# Nanobody mutations at the helical face of a KilA-N domain protein

## The target and its site

The target was a KilA-N domain-containing protein from an unclassified Okeania, possibly a single domain of the full protein.

Target sequence: MHYIEHSVRELVVTQRHSDGYINATKLARAYKNKTGKYKNPNSWFEKDRTNEYIELLSDKTRIEVYHLVEKKGEGKNQQVWIHPKLAVSFAMWLSPEFEMMVSEWVEQWLFTNQKPAIQEPIKLHPYQRVWYERLRLFEEKTKLPKGRWCVFEEVGKLMRNLESNNVSLHE

Starting nanobody (VHH) sequence: EVQLVESGGGVVQPGGSLRLSCVASRITSNLGNMAWYRQTPGNQRDWLATITKSGAQIYADSVKGRFTVSRDNAKNTVYLQMNSLRPEDTALYYCRDSWSPYWGQGTLVTVSS

Structure prediction before any mutation:
């Protein structure tokens, strides 16, 4: 399974399981379907604040700008996939309801990949220290900024650390 | 095909100033968000500054207050004004559209006594 499917009324917004990227094209369609209002994603992409965030995120993660926003297909079939942190920022622009919903999707995706997705040999996980190192590997695998993830009892710290650091993934 | 040519590099003493230029050819008829980077041997390129299409300026913490990015759309040119130069600013400097994977040759800046 390569996608996580999120239902928003009768529509589905997809998220890539491997790196957490969210289909912004479908998210915008879901917003229109739920509210009756259309917000053009290009308007969000052209905001100076959005571009500042993208450049800072690119620098911190060492992910090229054109990889933080992936366009697939052409014309009317074009789908735009965006980095999880960008997806939260885009949802904030859409509405507070969408901000909360997308934030939960990102949180759920992180928890899922953290526990069962460690494909390393059964390496020692001394819970305190190795847990932090596993969070860094998680961030690298998903192309999130390197740094600390406070996943268990410190979810709030995790959200702050998404923007601060890069994590190198092995494989 | 995008062609960007960096120029203005040279040798300068610590504390000195240089202005780098980045000229786009006809292929980039409207410059997008343009960014400056630098690279030292054996290291990845480091982002320094970006100027958006609207002229908003974004800086990496390492160069805030010393470097200024600007643009002249009539000339398809972007500039990087570098002040208070230090030996650690010695590097090959590049400009690029933030959304493009293509790099030019760069212009060398050497800061030494």
């Amino acid at each position: 399974m390569h996608y996580i499917e999120h239902s928003v009324r009768e529509l589905v917004v997809t998220q890539r399981h491997s790196d957490g990227y969210i289909n912004a094209t479908k998210l915008a369609r879901a917003y229109k379907n739920k509210t009756g209002k259309y917000k053009n994603p290009n308007s969000w992409f052209e905001k100076d604040r959005t571009n500042e965030y993208i450049e800072l995120l690119s620098d911190k993660t060492r992910i090229e700008v054109y990889h933080l926003v992936e366009k697939k297909g052409e014309g009317k079939n074009q789908q735009v996939w965006i980095h999880p942190k960008l997806a939260v920022s885009f949802a904030m622009w859409l509405s507070p309801e969408f901000e909360m919903m997308v934030s939960e999707w990102v949180e759920q995706w992180l928890f899922t990949n953290q526990k069962p997705a460690i494909q390393e040999p059964i390496k020692l996980h001394p819970y305190q220290r190795v847990w932090y190192e596993r969070l860094r590997l998680f961030e690298e695998k998903t192309k999130l900024p390197k740094g600390r993830w406070c996943v268990f009892e410190e979810v709030g710290k995790l959200m702050r650390n998404l923007e601060s650091n890069n994590v190198s993934l092995h494989e | 095909e995008v062609q960007l040519v960096e120029s203005g590099g040279g040798v300068v003493q610590p504390g000195g100033s240089l202005r780098l230029s980045c000229v786009a050819s006809r292929i980039t008829s409207n410059l997008g968000n343009m960014a400056w980077y630098r690279q030292t041997p054996g290291n990845q390129r480091d982002w320094l500054a970006t100027i958006t299409k609207s002229g908003a300026q974004i800086y990496a913490d390492s160069v805030k207050g010393r470097f200024t990015v600007s643009r002249d759309n009539a000339k398809n040119t972007v500039y990087l004004q570098m002040n208070s130069l230090r030996p650690e600013d010695t590097a090959l400097y590049y400009c690029r559209d933030s959304w493009s994977p293509y790099w030019g040759q760069g212009t060398l800046v050497t800061v030494s006594s």

Residues were numbered sequentially along each chain, not by an antibody scheme. The site on the target was largely helical and rich in acids (Asp48, Glu52, Glu55, Asp59 and the loop residue Glu64). It also included Asn51, Arg62 and the hydrophobic Ile54, Leu56, Val65, Tyr66 and Val69.

All structures and binding effects here were computed, so they are plausible estimates rather than measurements. Each variant was built on and compared with the best design so far, called the reference.

## The CDR3 and CDR2 contacts

Variant 1 changed the binder's serine 98 to alanine and serine 100 to lysine. Ser98 had hydrogen-bonded to the target's Glu55, while Ser100 only grazed Tyr66. The variant was predicted to bind more weakly. Ala98 merely brushed Glu55, Val65 and Tyr66, and Lys100 gained no contact. The lost hydrogen bond was a likely cause, although neither mutation was tested alone.

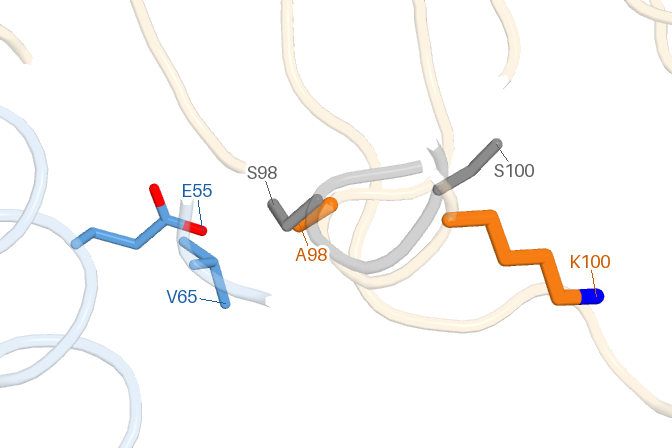
Serine 98 to alanine and serine 100 to lysine near the target's Glu55 and Val65, with old side chains gray, new ones orange and target residues blue. Each close-up shows one of several predicted models, with close polar atoms joined by dashes; the description keeps to bonds found in a majority of the models.

In variant 2, CDR2 threonine 52 went to isoleucine and alanine 56 to valine. Thr52 had formed a hydrogen bond with the target's Asp48, against which Ala56 rested. Predicted affinity was higher, and this became the reference. The pose shifted: Ile52 lay against the target's Asn51, Val56 reached Glu52 as well as Asp48, and the binder's Ile58 gained contact with Glu55. Even polar side chains offer carbon surface, and covering more of it may have outweighed the lost hydrogen bond.

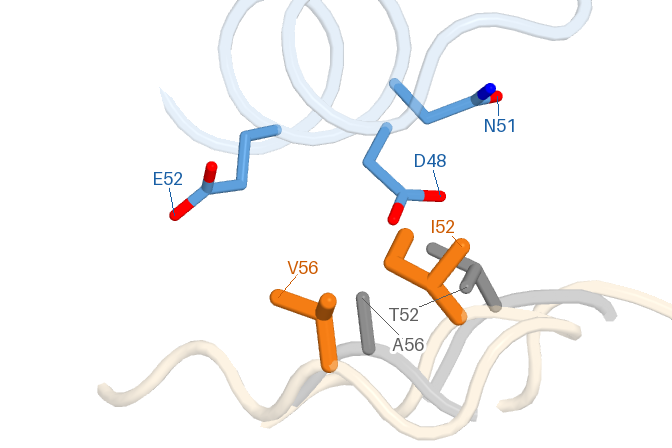
Threonine 52 to isoleucine and alanine 56 to valine, with the target's Asp48, Asn51 and Glu52.

Variant 3 combined isoleucine 52 to threonine with tryptophan 99 to arginine. Ile52 had touched the target's Asn51, and Trp99 had covered Val65, Tyr66 and Val69. The pair was predicted to be very damaging, and no reliable pose emerged. Since the starting design had accommodated Thr52, suspicion fell mainly on placing a charge against that hydrophobic patch.

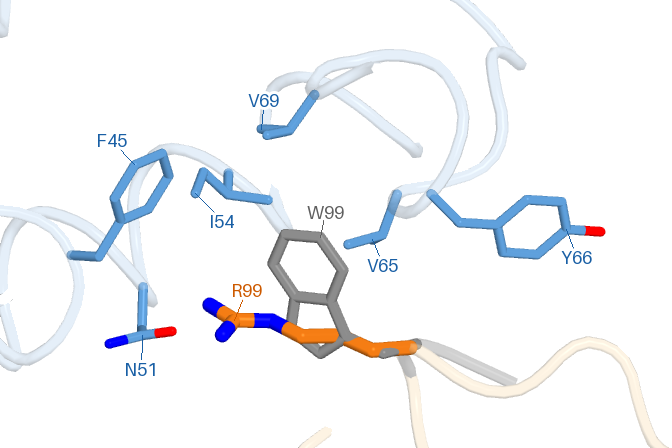
Tryptophan 99 to arginine, laid onto the reference pose near the target's Asn51, Val65, Tyr66 and Val69.

The only mutation in variant 4 was serine 100 to proline, at a position just within reach of the target's Tyr66. It was predicted to impair binding severely. Pro100 made no lasting contact, the pose moved, and the binder's Trp99 lost its contact with Val69. Proline restricts the backbone, so it probably distorted the loop that presented the tryptophan.

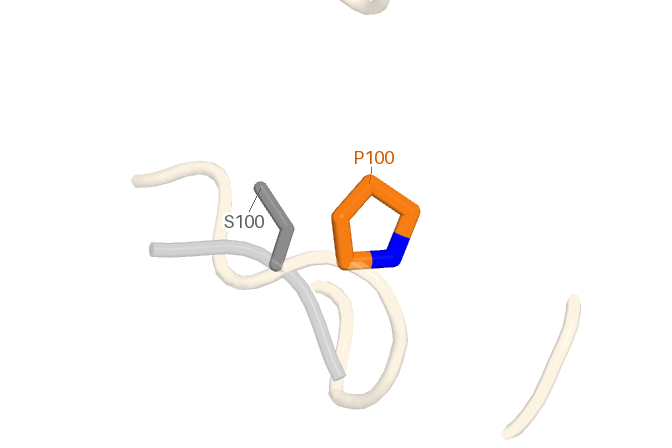
Serine 100 to proline, with no target residue close enough to be drawn.

## The contacts along the acidic helix

Variant 5 carried asparagine 33 to arginine in CDR1 and arginine 96 to histidine in CDR3. Asn33 had hydrogen-bonded to the target's Asn51, and Arg96 had formed a salt bridge with Glu64. By the score it was far inferior, and the binder could not be placed with confidence. Histidine, shorter and mostly neutral, would replace that salt bridge poorly, and Arg33 may have been too large.

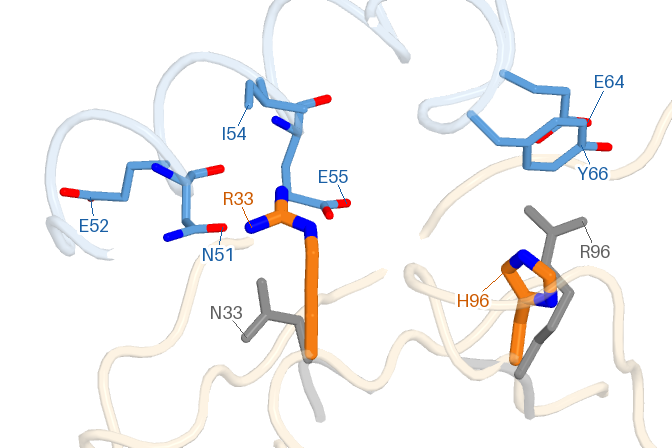
Asparagine 33 to arginine and arginine 96 to histidine, laid onto the reference pose near the target's Asn51, Glu55 and Glu64.

Variant 6 took serine 54 to asparagine and isoleucine 58 to tryptophan. The serine had made a hydrogen bond to the target's Asp48, and the isoleucine had sat against Glu52, Glu55 and Leu56. Predicted affinity was much lower, with no dependable pose. The large indole may have crowded the helix, though disruption of the Asp48 bond could also have contributed.

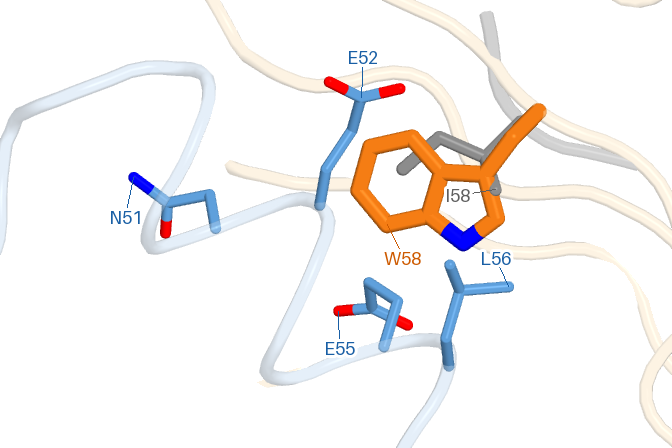
Isoleucine 58 to tryptophan, laid onto the reference pose near the target's Glu52, Glu55 and Leu56.

In variant 7, valine 56 to leucine replaced a residue touching the target's Asp48 and Glu52. The mutation was predicted to be tolerated, without clear gain, so the reference stood. Leu56 touched only Asp48, suggesting that this position's contact with Glu52 mattered little.

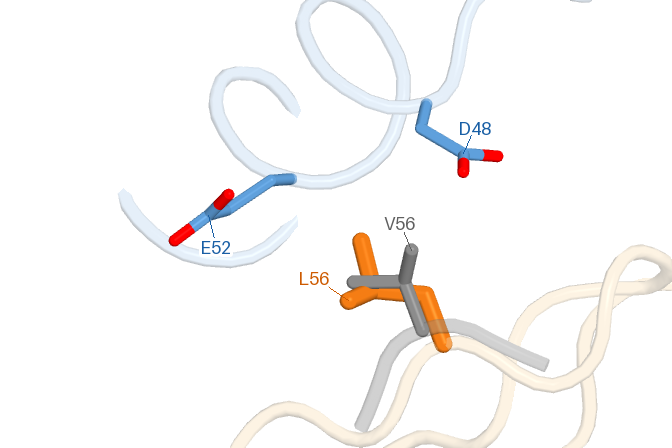
Valine 56 to leucine, with the target's Asp48 and Glu52.

Variant 8 changed isoleucine 58 to valine, shortening the side chain that met the target's Glu52, Glu55 and Leu56. It was predicted to bind more tightly and became the reference. Val58 kept Glu52 and Leu56 but no longer reached Glu55. The contacts alone did not explain the gain; a smaller branched residue may simply have fitted more easily.

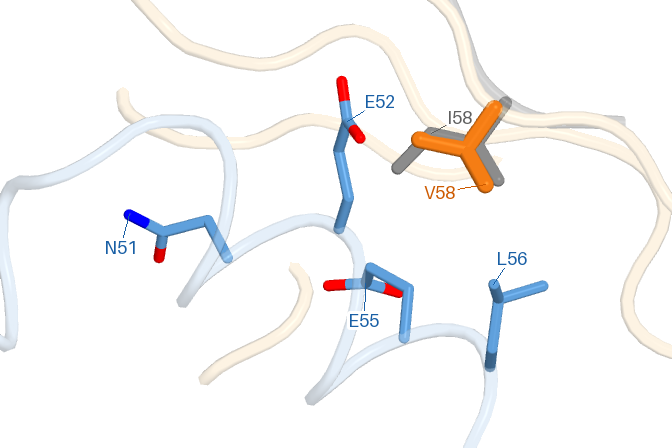
Isoleucine 58 to valine, with the target's Glu52, Glu55 and Leu56.

## The residues around the target's Asn51 and Tyr66

Variant 9 paired asparagine 33 to glutamine with isoleucine 52 to lysine. Both original residues had met the target's Asn51, the first by a hydrogen bond and the second by packing. The combination was predicted to impair binding greatly, and its pose was uncertain. The longer amide may have missed its partner, or lysine may have been a poor substitute for a compact nonpolar group.

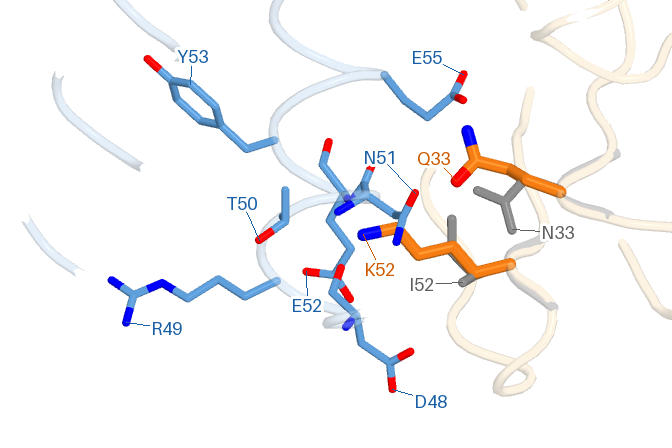
Asparagine 33 to glutamine and isoleucine 52 to lysine, laid onto the reference pose near the target's Asp48, Asn51 and Glu52.

Variant 10 introduced tryptophan 99 to arginine alone, removing the ring that lay on the target's Val65, Tyr66 and Val69. It was predicted to bind far more weakly. Arg99 hydrogen-bonded to Asn51 instead of covering the patch. This single mutation could account for the result of variant 3, and it implied that one polar bond could not replace broad hydrophobic contact.

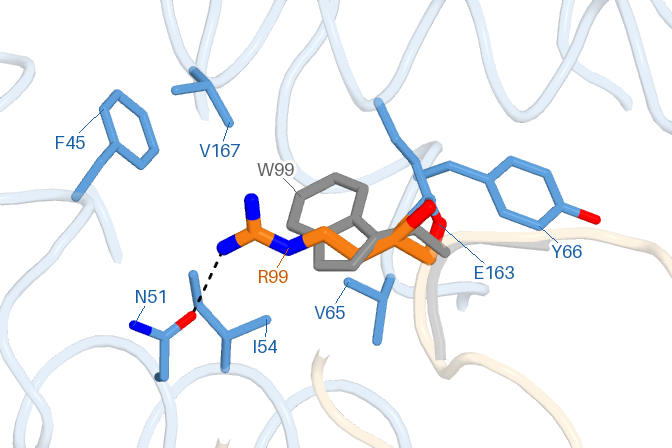
Tryptophan 99 to arginine, with the reference binder laid onto the new pose near the target's Asn51, Val65 and Tyr66.

In variant 11, threonine 50 went to lysine and proline 101 to phenylalanine. Thr50 had both hydrogen-bonded to and pressed against the target's Glu55, while Pro101 rested on Tyr66. These mutations were predicted to be highly damaging, and no convincing complex formed. Despite its complementary charge, lysine may have been too long, and phenylalanine may have reshaped CDR3.

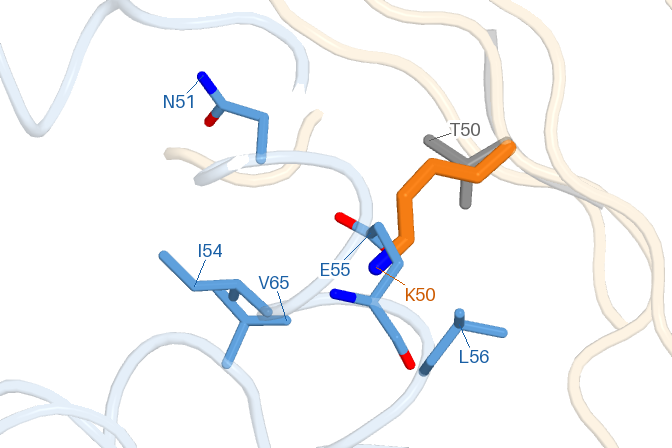
Threonine 50 to lysine, laid onto the reference pose near the target's Asn51, Ile54 and Glu55.

## The CDR2 face and its CDR3 neighbors

Variant 12 changed valine 58 to lysine and proline 101 to serine. Val58 had contacted the target's Glu52 and Leu56, and Pro101 its Tyr66. The variant was markedly inferior by the score and lacked a trustworthy pose. Both mutations put polar groups where nonpolar ones had packed, so either could have been responsible.

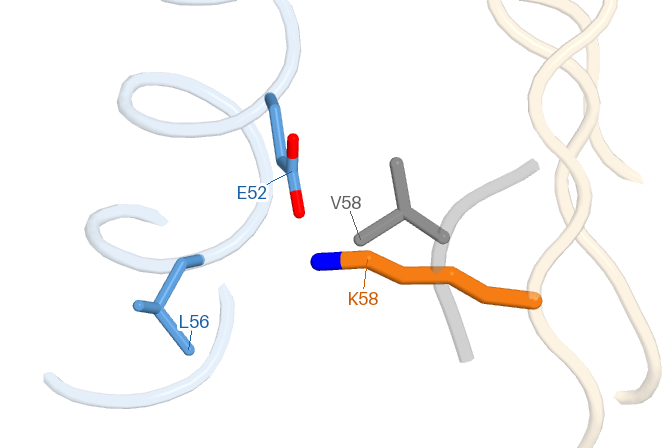
Valine 58 to lysine, with the target's Glu52 and Leu56.

Variant 13 reverted valine 56 to alanine, trimming the residue that lay on the target's Asp48 and Glu52. Predicted affinity was about the same, and the reference was retained. Ala56 touched only Asp48, while the binder's Val58 picked up Glu55. Position 56 thus appeared permissive, hinting that Ile52 had supplied more of the gain in variant 2, though it was never introduced alone.

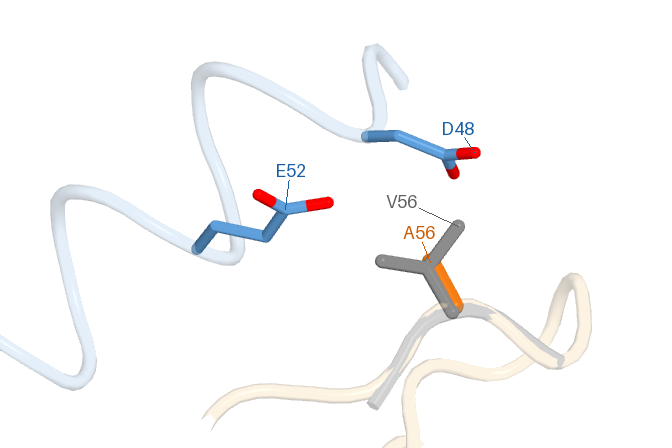
Valine 56 to alanine, with the target's Asp48 and Glu52.

Variant 14 combined serine 54 to arginine with serine 98 to histidine. The serines had hydrogen-bonded to the target's Asp48 and Glu55, respectively. Binding was predicted to be much weaker, and the pose was unresolved. One or both positions may have lacked room for a large side chain, even one able to pair with an acid.

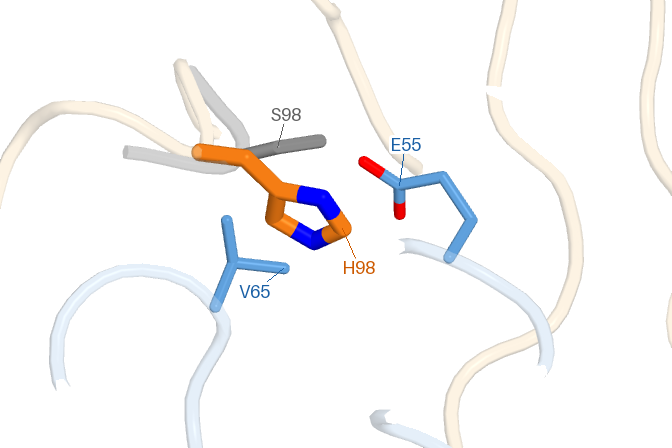
Serine 98 to histidine, laid onto the reference pose near the target's Glu55 and Val65.

Variant 15 carried isoleucine 52 to leucine and proline 101 to phenylalanine, replacing residues that rested on the target's Asn51 and Tyr66. Predicted affinity was far lower, again without a reliable pose. Every variant lacking Pro101 had fared badly, consistent with a role in shaping the loop. Each also carried a second mutation, however, so Leu52 could not be cleared.

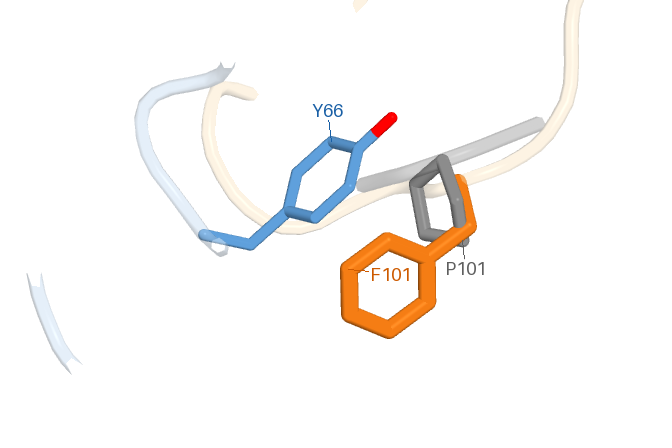
Proline 101 to phenylalanine, laid onto the reference pose beside the target's Tyr66.

## The complete interface

The best design was variant 8, carrying threonine 52 to isoleucine, alanine 56 to valine and isoleucine 58 to valine. It was far superior to the start by the score, and its interface was predicted with confidence.

Final sequence: EVQLVESGGGVVQPGGSLRLSCVASRITSNLGNMAWYRQTPGNQRDWLATIIKSGVQVYADSVKGRFTVSRDNAKNTVYLQMNSLRPEDTALYYCRDSWSPYWGQGTLVTVSS

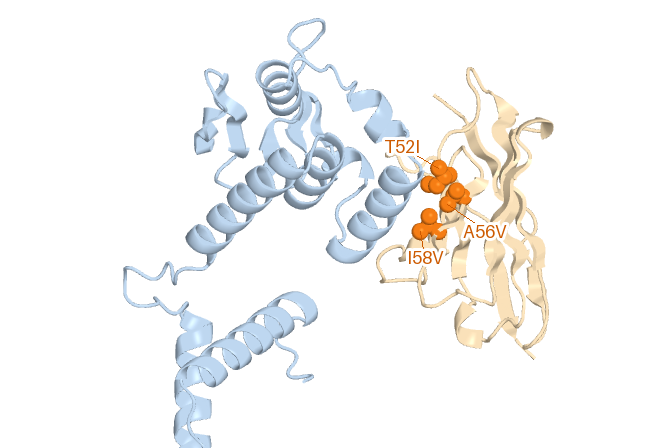
The final complex, with the target pale blue, the binder pale orange and side chains that differ from the start as orange spheres.

The predictions favored compact nonpolar binder residues along the target's helix: Ile52 against Asn51, and Val58 against Glu52 and Leu56. Alanine, valine and leucine served about equally at position 56. The best-supported requirement was the large aromatic Trp99 over the target's Val65, Tyr66 and Val69, with no proline at binder position 100.

On less direct evidence from paired mutations, the predictions favored keeping Pro101 against the target's Tyr66 and Arg96 paired with its Glu64. The same held for the binder's short polar residues: Asn33 bonded to the target's Asn51, Ser54 to Asp48, and Thr50 and Ser98 to Glu55. The framework contacts were never varied: Gln44, Arg45 and Asp46 met the target's Arg62, and Trp47 lay on Leu56 and Asp59.

Above all, the predictions argued against answering this acidic site with long positive side chains. Every variant that introduced lysine or arginine was predicted to bind more weakly, although usually alongside another mutation. Close fit appeared to matter more than added charge.